# A nanobody on the helical face of a RusA-like endonuclease

The target is a Holliday junction resolvase RusA-like endonuclease from Actinomycetes, possibly one domain of the full protein. The binder is a nanobody, numbered sequentially along the chain shown.

Target sequence: MTGHDLPGRHLVTLEVQGRPASYSSAAETPWKEAVRFAVAASGVLVVPRSPRFAVGIDFRTPAARNANEIWDLDNLVKPTLDALEGVFGFRQWKGSAQAADDRVDHLSASKRTVADGEPPGAIITIHVLGV

Starting binder sequence: QVKLEESGGGLVQAGRSLRLSCAASEHLSSLSIMGWFRQAPGKERESVAVIYISTGSTSYADSVKGRFTISRDNAKKTLYLQMNSLKPEDTAVYYCAAIGKSGYTYNSWGQGTQVTVSS

Modelled complex:
């Protein structure tokens, strides 16, 4: 269902429901919380320490409400990746180390407007590289 | 860190119900996400049900949808798992777990409670 041809071995595919939000917008926090919930619901408890990742993100954005409403793809990606940060640097039983989320070596992203009756959200596909 | 303690496990006949409780040492508002996990002998631990504390949004493993319900009581600092129509394949040690408000991973875990479902 994703349109991405990601390298590596599939780890998880996440369905996130909610209105995607741009970096620095007032709606950023609710969107990050939705992504974090999808991660928690996936049951991924063991993410190999320090692997590299490929990430595909397919956003479904609401229809534009006026001619000036623009859903900039790069501005949607940033808060989404930030909300995945803990998964990629995962130490399941401790919170002592803060790893920068520079472990994503491959990123592919797309967006489209929702169809009639379709809820907004995203599909996020994560692969582990080098295995 | 919040301390979590499960109770309510035991031996139960297939088709019957059981309710698990998870007592937290702090008010649940200090947490972002709580969940129930289970591990059967020889298998990896798996997610059963999760709840986002601020909104009450829930999600379930496909194998338990329609049979299990996660809920919480903020006044009692307690998370629940209502398990109906139990099956032998639900036999496992059940764990309560939580992600703190500023956390990204399940960093608080209970000791586990055994659930055994006989045919």
């Amino acid at each position: 269902m994703t349109g991405h041809d990601l390298p590596g071995r599939h780890l998880v595919t996440l369905e996130v429901q909610g209105r995607p939000a741009s970096y620095s917008s007032a709606a950023e926090t609710p969107w990050k919380e939705a992504v974090r919930f999808a991660v928690a619901a996936s049951g991924v408890l063991v993410v190999p320490r320090s692997p590299r990742f490929a990430v595909g993100i397919d956003f479904r954005t609401p229809a534009a409400r006026n001619a000036n409403e623009i859903w900039d793809l790069d501005n949607l990606v940033k808060p989404t990746l930030d909300a995945l940060e803990g998964v990629f640097g995962f130490r399941q039983w401790k919170g002592s180390a803060q790893a920068a989320d520079d472990r994503v070596d491959h990123l592919s992203a797309s967006k489209r407007t929702v169809a009639d009756g379709e809820p907004p959200g995203a599909i996020i596909t994560i692969h582990v590289l080098g295995v | 860190q919040v301390k979590l303690e499960e109770s309510g496990g035991g031996l139960v006949q297939a088709g019957r119900s059981l309710r698990l409780s998870c007592a937290a040492s702090e008010h649940l508002s200090s947490l972002s996400i709580m969940g129930w996990f289970r591990q059967a002998p020889g298998k990896e631990r798996e997610s059963v049900a999760v709840i986002y504390i601020s909104t009450g949004s829930t999600s379930y493993a496909d194998s338990v949808k329609g049979r299990f319900t996660i809920s919480r009581d903020n006044a009692k600092k307690t998370l629940y798992l209502q398990m109906n129509s139990l099956k032998p394949e639900d036999t496992a040690v059940y764990y309560c777990a939580a992600i703190g408000k500023s956390g990204y991973t399940y960093n608080s875990w209970g000791q586990g409670t055994q659930v055994t479902v006989s045919s």

Every structure and binding outcome described here is the output of a predictive model; none has been measured.

The site centers on a target helix that offers an acidic residue (E33), a basic one (R36), an aromatic one (F37) and two small ones (A40 and A41). Beside it lie the loop residues G43 and L45, the helix end at E85 and G86, and F90 on a strand. The surface is therefore largely nonpolar, with a few charges at its edges. The starting binder has no model reliable enough to show which of its residues touch this surface. It is the first working design.

## CDR2 and the CDR3 loop

Round 1 pairs two mutations: Y to F at position 52 in CDR2 and Y to L at position 106 in CDR3. The binder with both is a weaker predicted hit than the working design, which stays as it is. The first change removes only a hydroxyl, while the second removes a hydroxyl and an aromatic ring. Neither version has a dependable pose, so no contact explains the drop, and the pair cannot be separated.

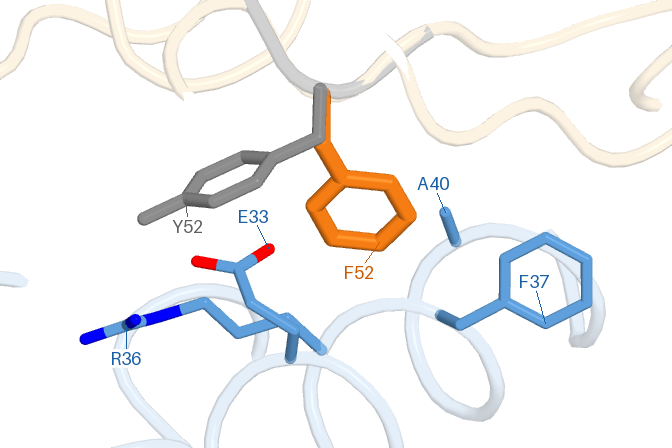
Close-up of Y to F at position 52, with the old side chain gray, the new one orange and target residues E33, R36, F37 and A40 blue; the old binder is laid onto the new pose. Throughout, dashed lines are the polar contacts of just the one model drawn; a bond that most other predictions lack is treated as absent in the text.

Round 2 makes four mutations: Y to F at position 52 and S to A at position 59 in CDR2, with Y to W at position 104 and Y to R at position 106 in CDR3. Predicted binding with this set worsens, and the working design is kept. The set trims two hydroxyls from CDR2, enlarges one CDR3 ring and swaps another for a positive charge. Without a trustworthy pose before or after, the loss cannot be assigned to any of them.

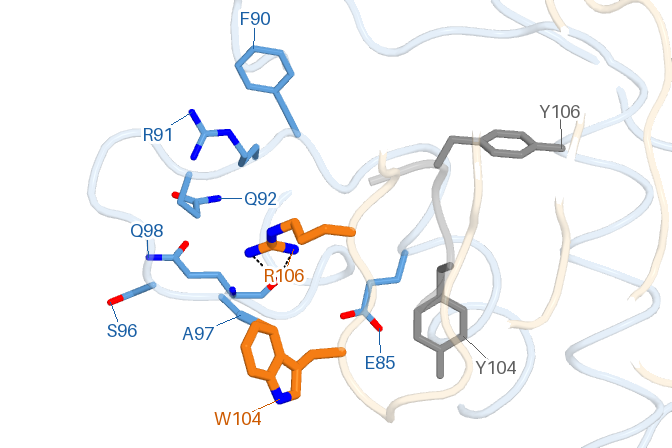
Close-up of Y to W at position 104 and Y to R at position 106, with target residues E85, F90, R91, Q92, S96, A97 and Q98; the old binder is laid onto the new pose.

Round 3 changes S to Q at position 57 and T to Y at position 58 in CDR2, and Y to T at position 104 and Y to D at position 106 in CDR3. The sequence containing these four is predicted to bind the target more loosely, so none is carried forward. CDR2 gains bulk while CDR3 gives up two aromatic rings, one of them for a negative charge. Losing both rings may hurt on a largely nonpolar surface, but no reliable contacts are available to test that.

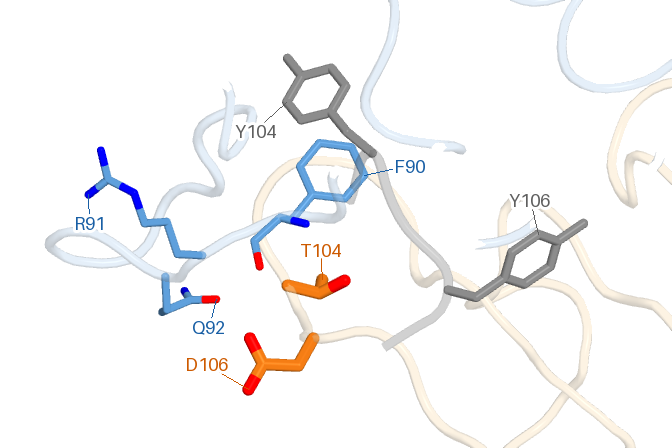
Close-up of Y to T at position 104 and Y to D at position 106, with target residues F90, R91 and Q92; the old binder is laid onto the new pose.

Round 4 tests a single mutation, Y to N at position 106 in CDR3. The binder with N106 is a weaker predicted hit than the working design, which is unchanged. A large aromatic side chain becomes a small polar one. Because nothing else changes, the drop belongs to this position, although the models do not yet show what Y106 does there.

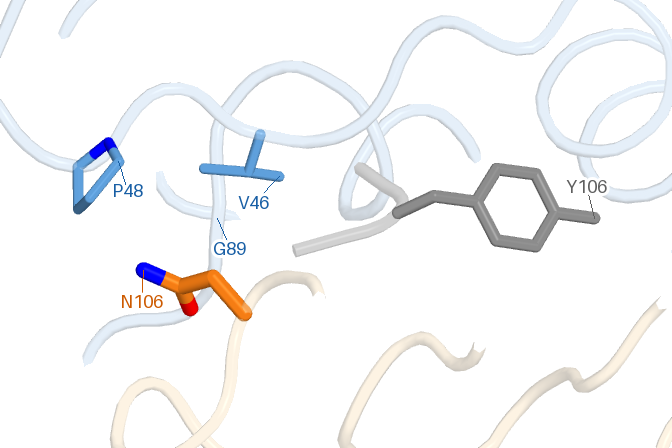
Close-up of Y to N at position 106, with target residues V46, P48 and G89; the old binder is laid onto the new pose.

Round 5 returns to two CDR3 mutations from round 2, Y to W at position 104 and Y to R at position 106, now without the CDR2 changes. Predicted binding with the pair worsens, and the working design stands. The CDR2 changes are thus not needed for a loss to appear. Which of the two CDR3 changes matters more remains open, as neither version gives a dependable pose.

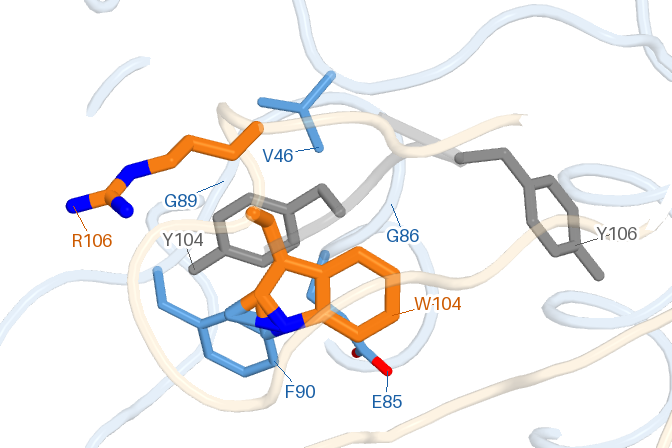
Close-up of Y to W at position 104 and Y to R at position 106, with target residues V46, E85, G86, G89 and F90; the old binder is laid onto the new pose.

Round 6 combines V to I at position 50 and S to L at position 59 in CDR2 with G to W at position 103 and N to Q at position 107 in CDR3. The sequence containing all four is predicted to bind the target more loosely, and the working design remains. Every change adds size, and three of them add nonpolar surface. With no confident contacts to compare, the cause stays unresolved.

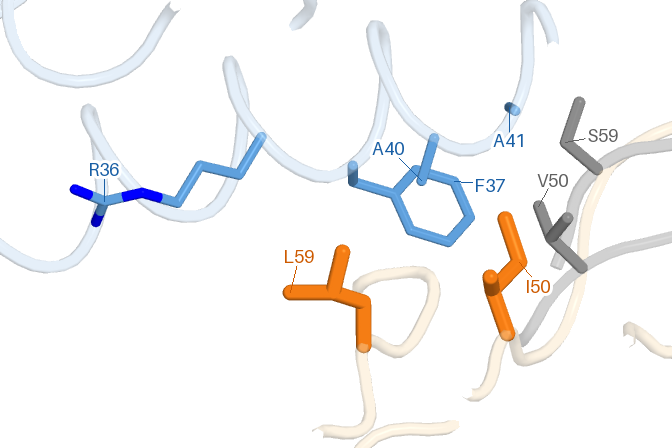
Close-up of V to I at position 50 and S to L at position 59, with target residues R36, F37, A40 and A41.

## Position 55 and the CDR3 contacts

Round 7 makes one mutation, T to R at position 55 in CDR2. The binder with R55 is a far stronger predicted hit than the working design and replaces it. T55 had no readable contact; R55 forms a salt bridge with target E33. The likely reason is charge: a long, positive side chain meets an acidic residue that a neutral threonine could not pair with. The model is now clear enough to read contacts elsewhere too.

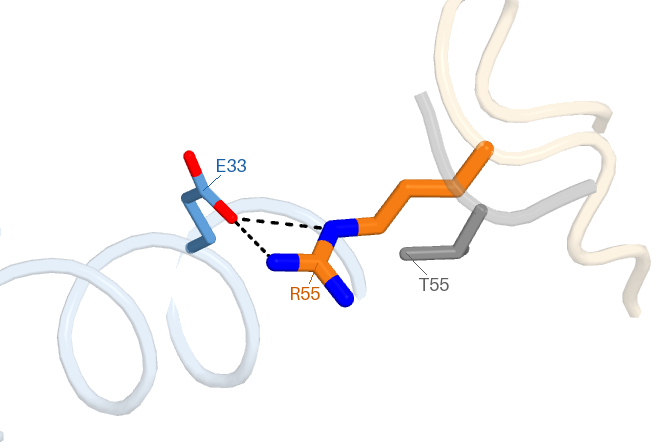
Close-up of T to R at position 55, with target residue E33.

Round 8 changes S to G at position 59 in CDR2 and T to I at position 105 in CDR3. Predicted binding with the two worsens greatly, and the R55 design is kept. In that design, S59 lies against target F37, while T105 touches target V46 and G86. The variant has no dependable pose, so the fate of these contacts is unknown. Glycine leaves S59's place without a side chain, which may contribute, but the pair is not separated.

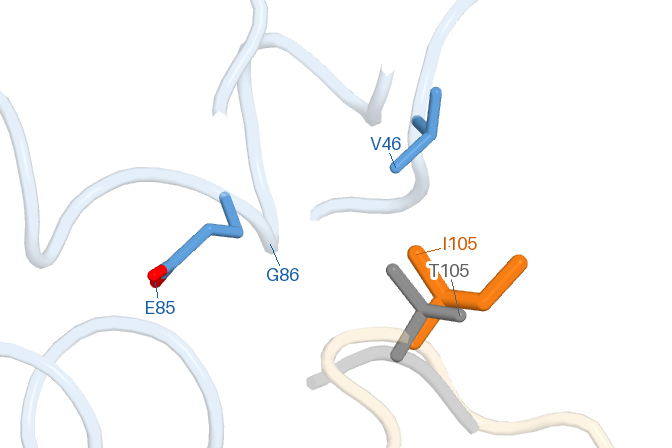
Close-up of T to I at position 105, with target residues V46, E85 and G86; the variant is laid onto the earlier design's pose.

Round 9 tests Y to F at position 106 in CDR3. The sequence containing F106 is predicted to bind the target far more loosely, so Y106 stays. Y106 packs against target A40 and its side chain hydrogen-bonds to that residue's backbone. Phenylalanine keeps the ring but lacks the hydroxyl, so loss of the hydrogen bond is a plausible cause. The variant's own pose is too uncertain to confirm it.

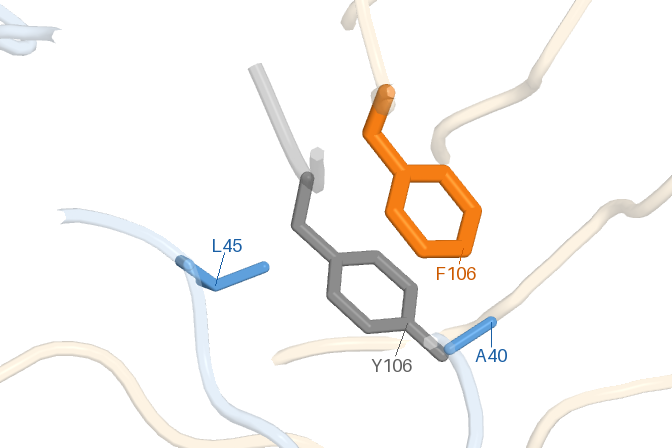
Close-up of Y to F at position 106, with target residues A40 and L45.

Round 10 changes R to L at position 55 in CDR2. The binder with L55 is a far weaker predicted hit than the working design, which keeps R55. Leucine is sizeable but uncharged, so it cannot form the salt bridge with target E33. Together with round 7, this suggests that the positive charge matters here, not bulk alone. The leucine variant has no reliable pose.

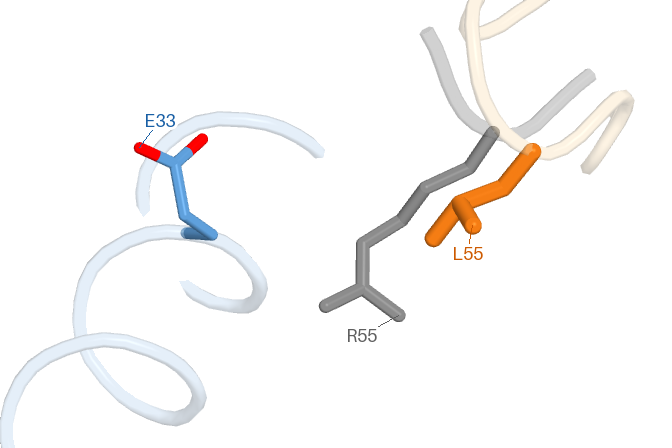
Close-up of R to L at position 55, with target residue E33.

Round 11 makes one CDR3 mutation, T to L at position 105. Predicted binding with L105 worsens, and T105 is retained. The threonine's contacts with target V46 and G86 give way to packing on target F90. Elsewhere, the binder's framework F37 no longer packs on target G43. Leucine's larger nonpolar side chain finds an aromatic partner, but that apparently does not repay the contacts lost.

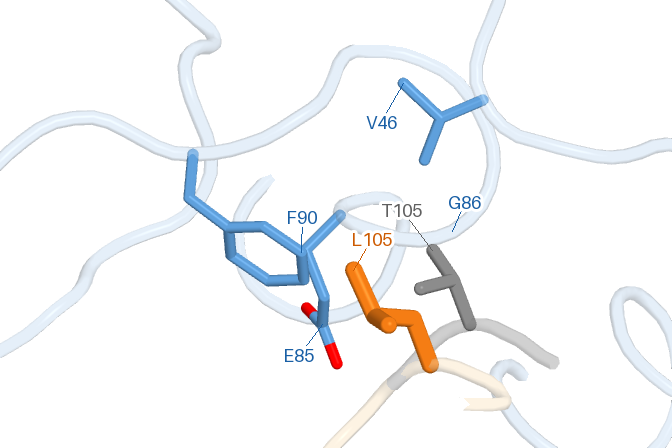
Close-up of T to L at position 105, with target residues V46, E85, G86 and F90.

Round 12 places W at position 106 in CDR3, replacing Y. The sequence containing W106 is predicted to bind the target far more loosely, and the working design does not change. Tryptophan is aromatic but larger, and it lacks tyrosine's hydroxyl. As with phenylalanine, losing the hydrogen bond to the backbone of target A40 may be the cause, though extra size could also matter. No dependable pose settles the question.

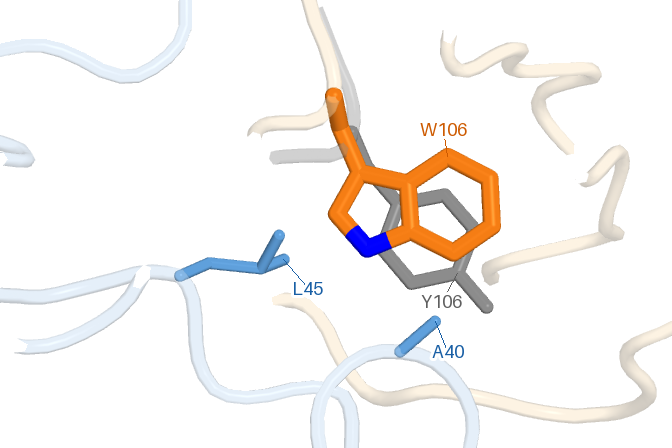
Close-up of Y to W at position 106, with target residues A40 and L45.

## The three loops around target F37

Round 13 joins Y to S at position 52 in CDR2 with Y to F at position 104 in CDR3. The binder with both is a stronger predicted hit than the working design, and both are carried forward. Y52 packed on target E33 and F37; S52 keeps only F37. F104 retains all of Y104's packing, on target R36, E85 and F90, which suggests that the ring matters more than the hydroxyl there. S57 also comes to rest against target F37. The gain belongs to the pair, not to either mutation alone.

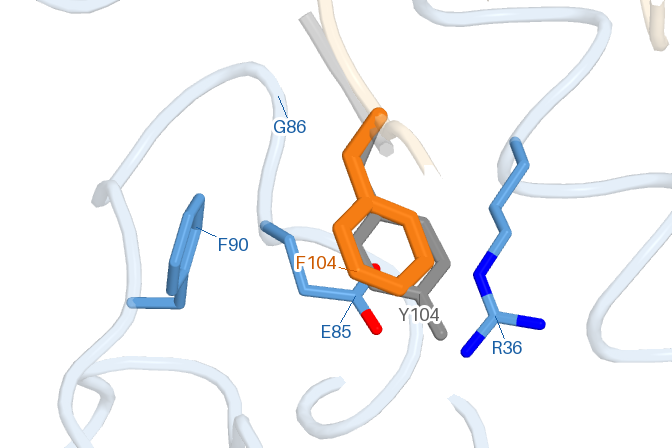
Close-up of Y to F at position 104, with target residues R36, E85, G86 and F90.

Round 14 changes I to T at position 33 in CDR1 and I to F at position 99 in CDR3. Predicted binding with the pair worsens, and both isoleucines stay. I33 packed on target F37 and A40, whereas T33 only grazes them. F99 improves on I99's slight contact with target A40, and S54 gains a hydrogen bond to target E33. However, the pose shifts: S57 leaves target F37, and F104 loses target R36 and E85. The smaller, more polar T33 may weaken the nonpolar packing, but the pair is not separated.

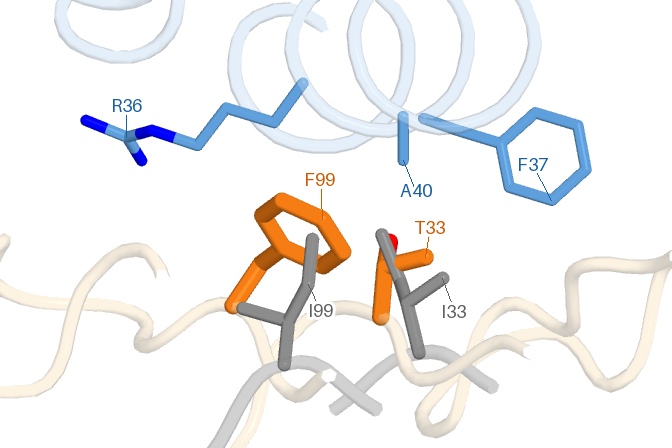
Close-up of I to T at position 33 and I to F at position 99, with target residues R36, F37 and A40.

Round 15 changes S to V at position 52 in CDR2 and F to N at position 104 in CDR3. The sequence containing them is predicted to bind the target more loosely, and S52 and F104 remain. V52 still packs on target F37. N104 gives up firm packing on target R36, E85 and F90 for faint contact with R36 and A40, as might be expected when a polar side chain replaces an aromatic ring. The pose also shifts. V50 and S57 leave target F37, and S47 loses its hydrogen bond to the backbone of target A41. New packing by I33, E44 and S47 does not offset the overall loss.

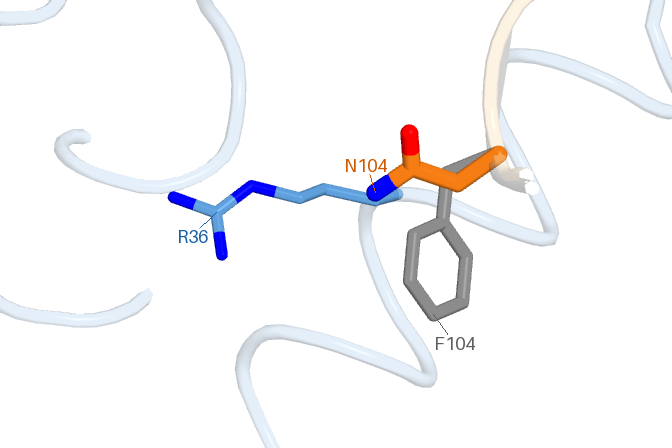
Close-up of F to N at position 104, with target residue R36; the old binder is laid onto the new pose.

Round 16 isolates two CDR2 mutations from round 6, V to I at position 50 and S to L at position 59. The binder with both is a far weaker predicted hit than the working design, which is kept. Yet I50 still packs on target F37, A40 and A41, and L59 still packs on target F37. The listed contacts do not explain the drop. Crowding from the larger side chains is possible, but unproven.

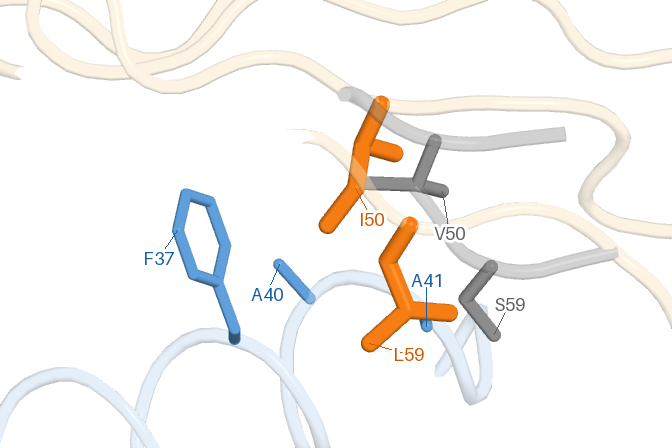
Close-up of V to I at position 50 and S to L at position 59, with target residues F37, A40 and A41.

Round 17 changes S to I at position 52 and S to Q at position 59, both in CDR2. Predicted binding with the two worsens, and both serines stay. I52 keeps its predecessor's packing on target F37, and Q59 keeps that contact while adding target A41. Meanwhile, S57 loses its place against target F37. The larger side chains may disturb their neighbor, but that one lost contact is thin evidence.

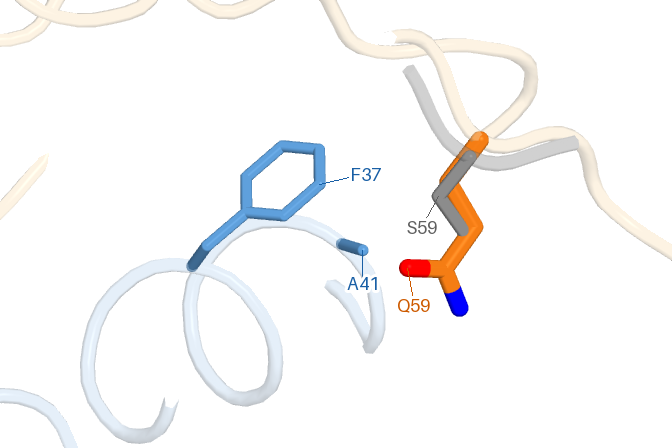
Close-up of S to Q at position 59, with target residues F37 and A41.

Round 18 makes four mutations: I to F at position 33 in CDR1, S to H at position 54 and S to R at position 57 in CDR2, and G to Y at position 103 in CDR3. The sequence containing all four is predicted to bind the target more tightly, and it becomes the working design. F33 keeps I33's packing on target F37 and A40 and adds R36. R57 still packs on target F37, adds A34, and hydrogen-bonds through its side chain to the backbone of target Q17. R55 now packs on target E33 as well as pairing with its charge. H54 and Y103 make no steady contact with the target. Greater reach at positions 33 and 57 is a reasonable explanation, but the credit remains shared.

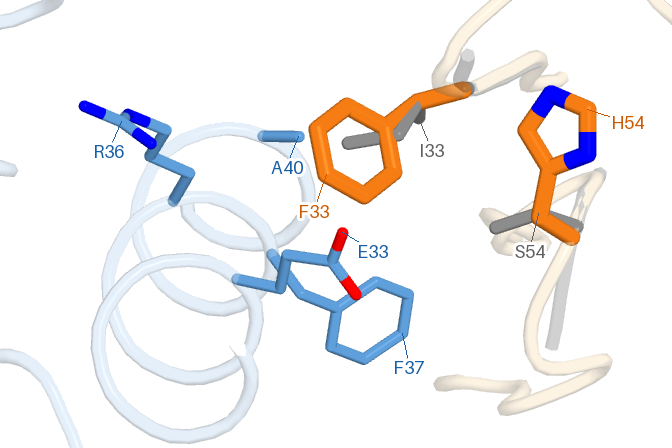
Close-up of I to F at position 33 and S to H at position 54, with target residues E33, R36, F37 and A40.

## The complete interface

The design from round 18 is the best overall, predicted to be far better than the starting binder. Its modelled interface carries moderate confidence.

Final binder sequence: QVKLEESGGGLVQAGRSLRLSCAASEHLSSLSFMGWFRQAPGKERESVAVISIHRGRTSYADSVKGRFTISRDNAKKTLYLQMNSLKPEDTAVYYCAAIGKSYFTYNSWGQGTQVTVSS

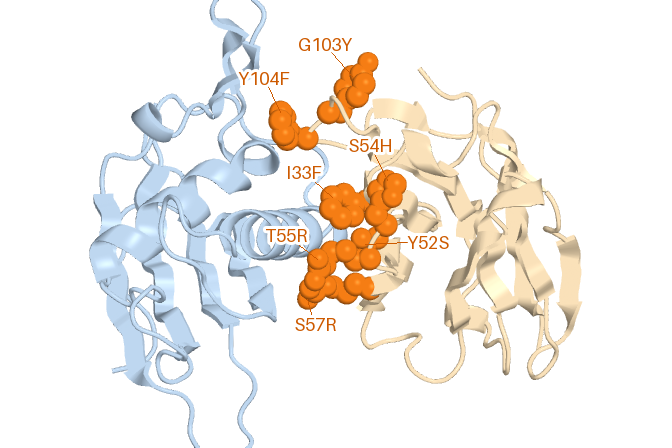
The whole final complex, with the target pale blue, the binder pale orange, and the side chains that differ from the start shown as orange spheres.

## What this target wants from a binder

The predictions most clearly favor a positive side chain at binder position 55, facing target E33. Arginine brings a large gain over threonine, and replacing it with leucine brings a large loss. At position 106 they favor tyrosine, whose ring packs on target A40 and whose side chain hydrogen-bonds to that residue's backbone. Asparagine, phenylalanine and tryptophan each fare worse there alone, as do the combinations containing leucine, arginine or aspartate.

Around target F37, the predictions favor nonpolar packing from CDR1 and compact residues in much of CDR2. Phenylalanine at position 33 appears in a better set, and threonine in a worse pair. Valine at 50 and serines at 52 and 59 are the safer choices, although their replacements were always tested in combination. Position 57 can use arginine's length to reach target Q17 and A34, again with credit shared across a set.

In CDR3, position 104 suits an aromatic ring against target R36, E85 and F90. Phenylalanine belongs to a better pair, while sets with tryptophan, threonine or asparagine do worse, so aromaticity alone is not enough. Threonine is preferred to leucine at position 105, even though leucine reaches target F90.

The main things to avoid are losing the charge at 55, losing tyrosine at 106, and adding bulk to CDR2 simply because the surface is nonpolar. Contacts that look intact are no guarantee either: the paired changes at 50 and 59 keep theirs and are still predicted to bind far worse.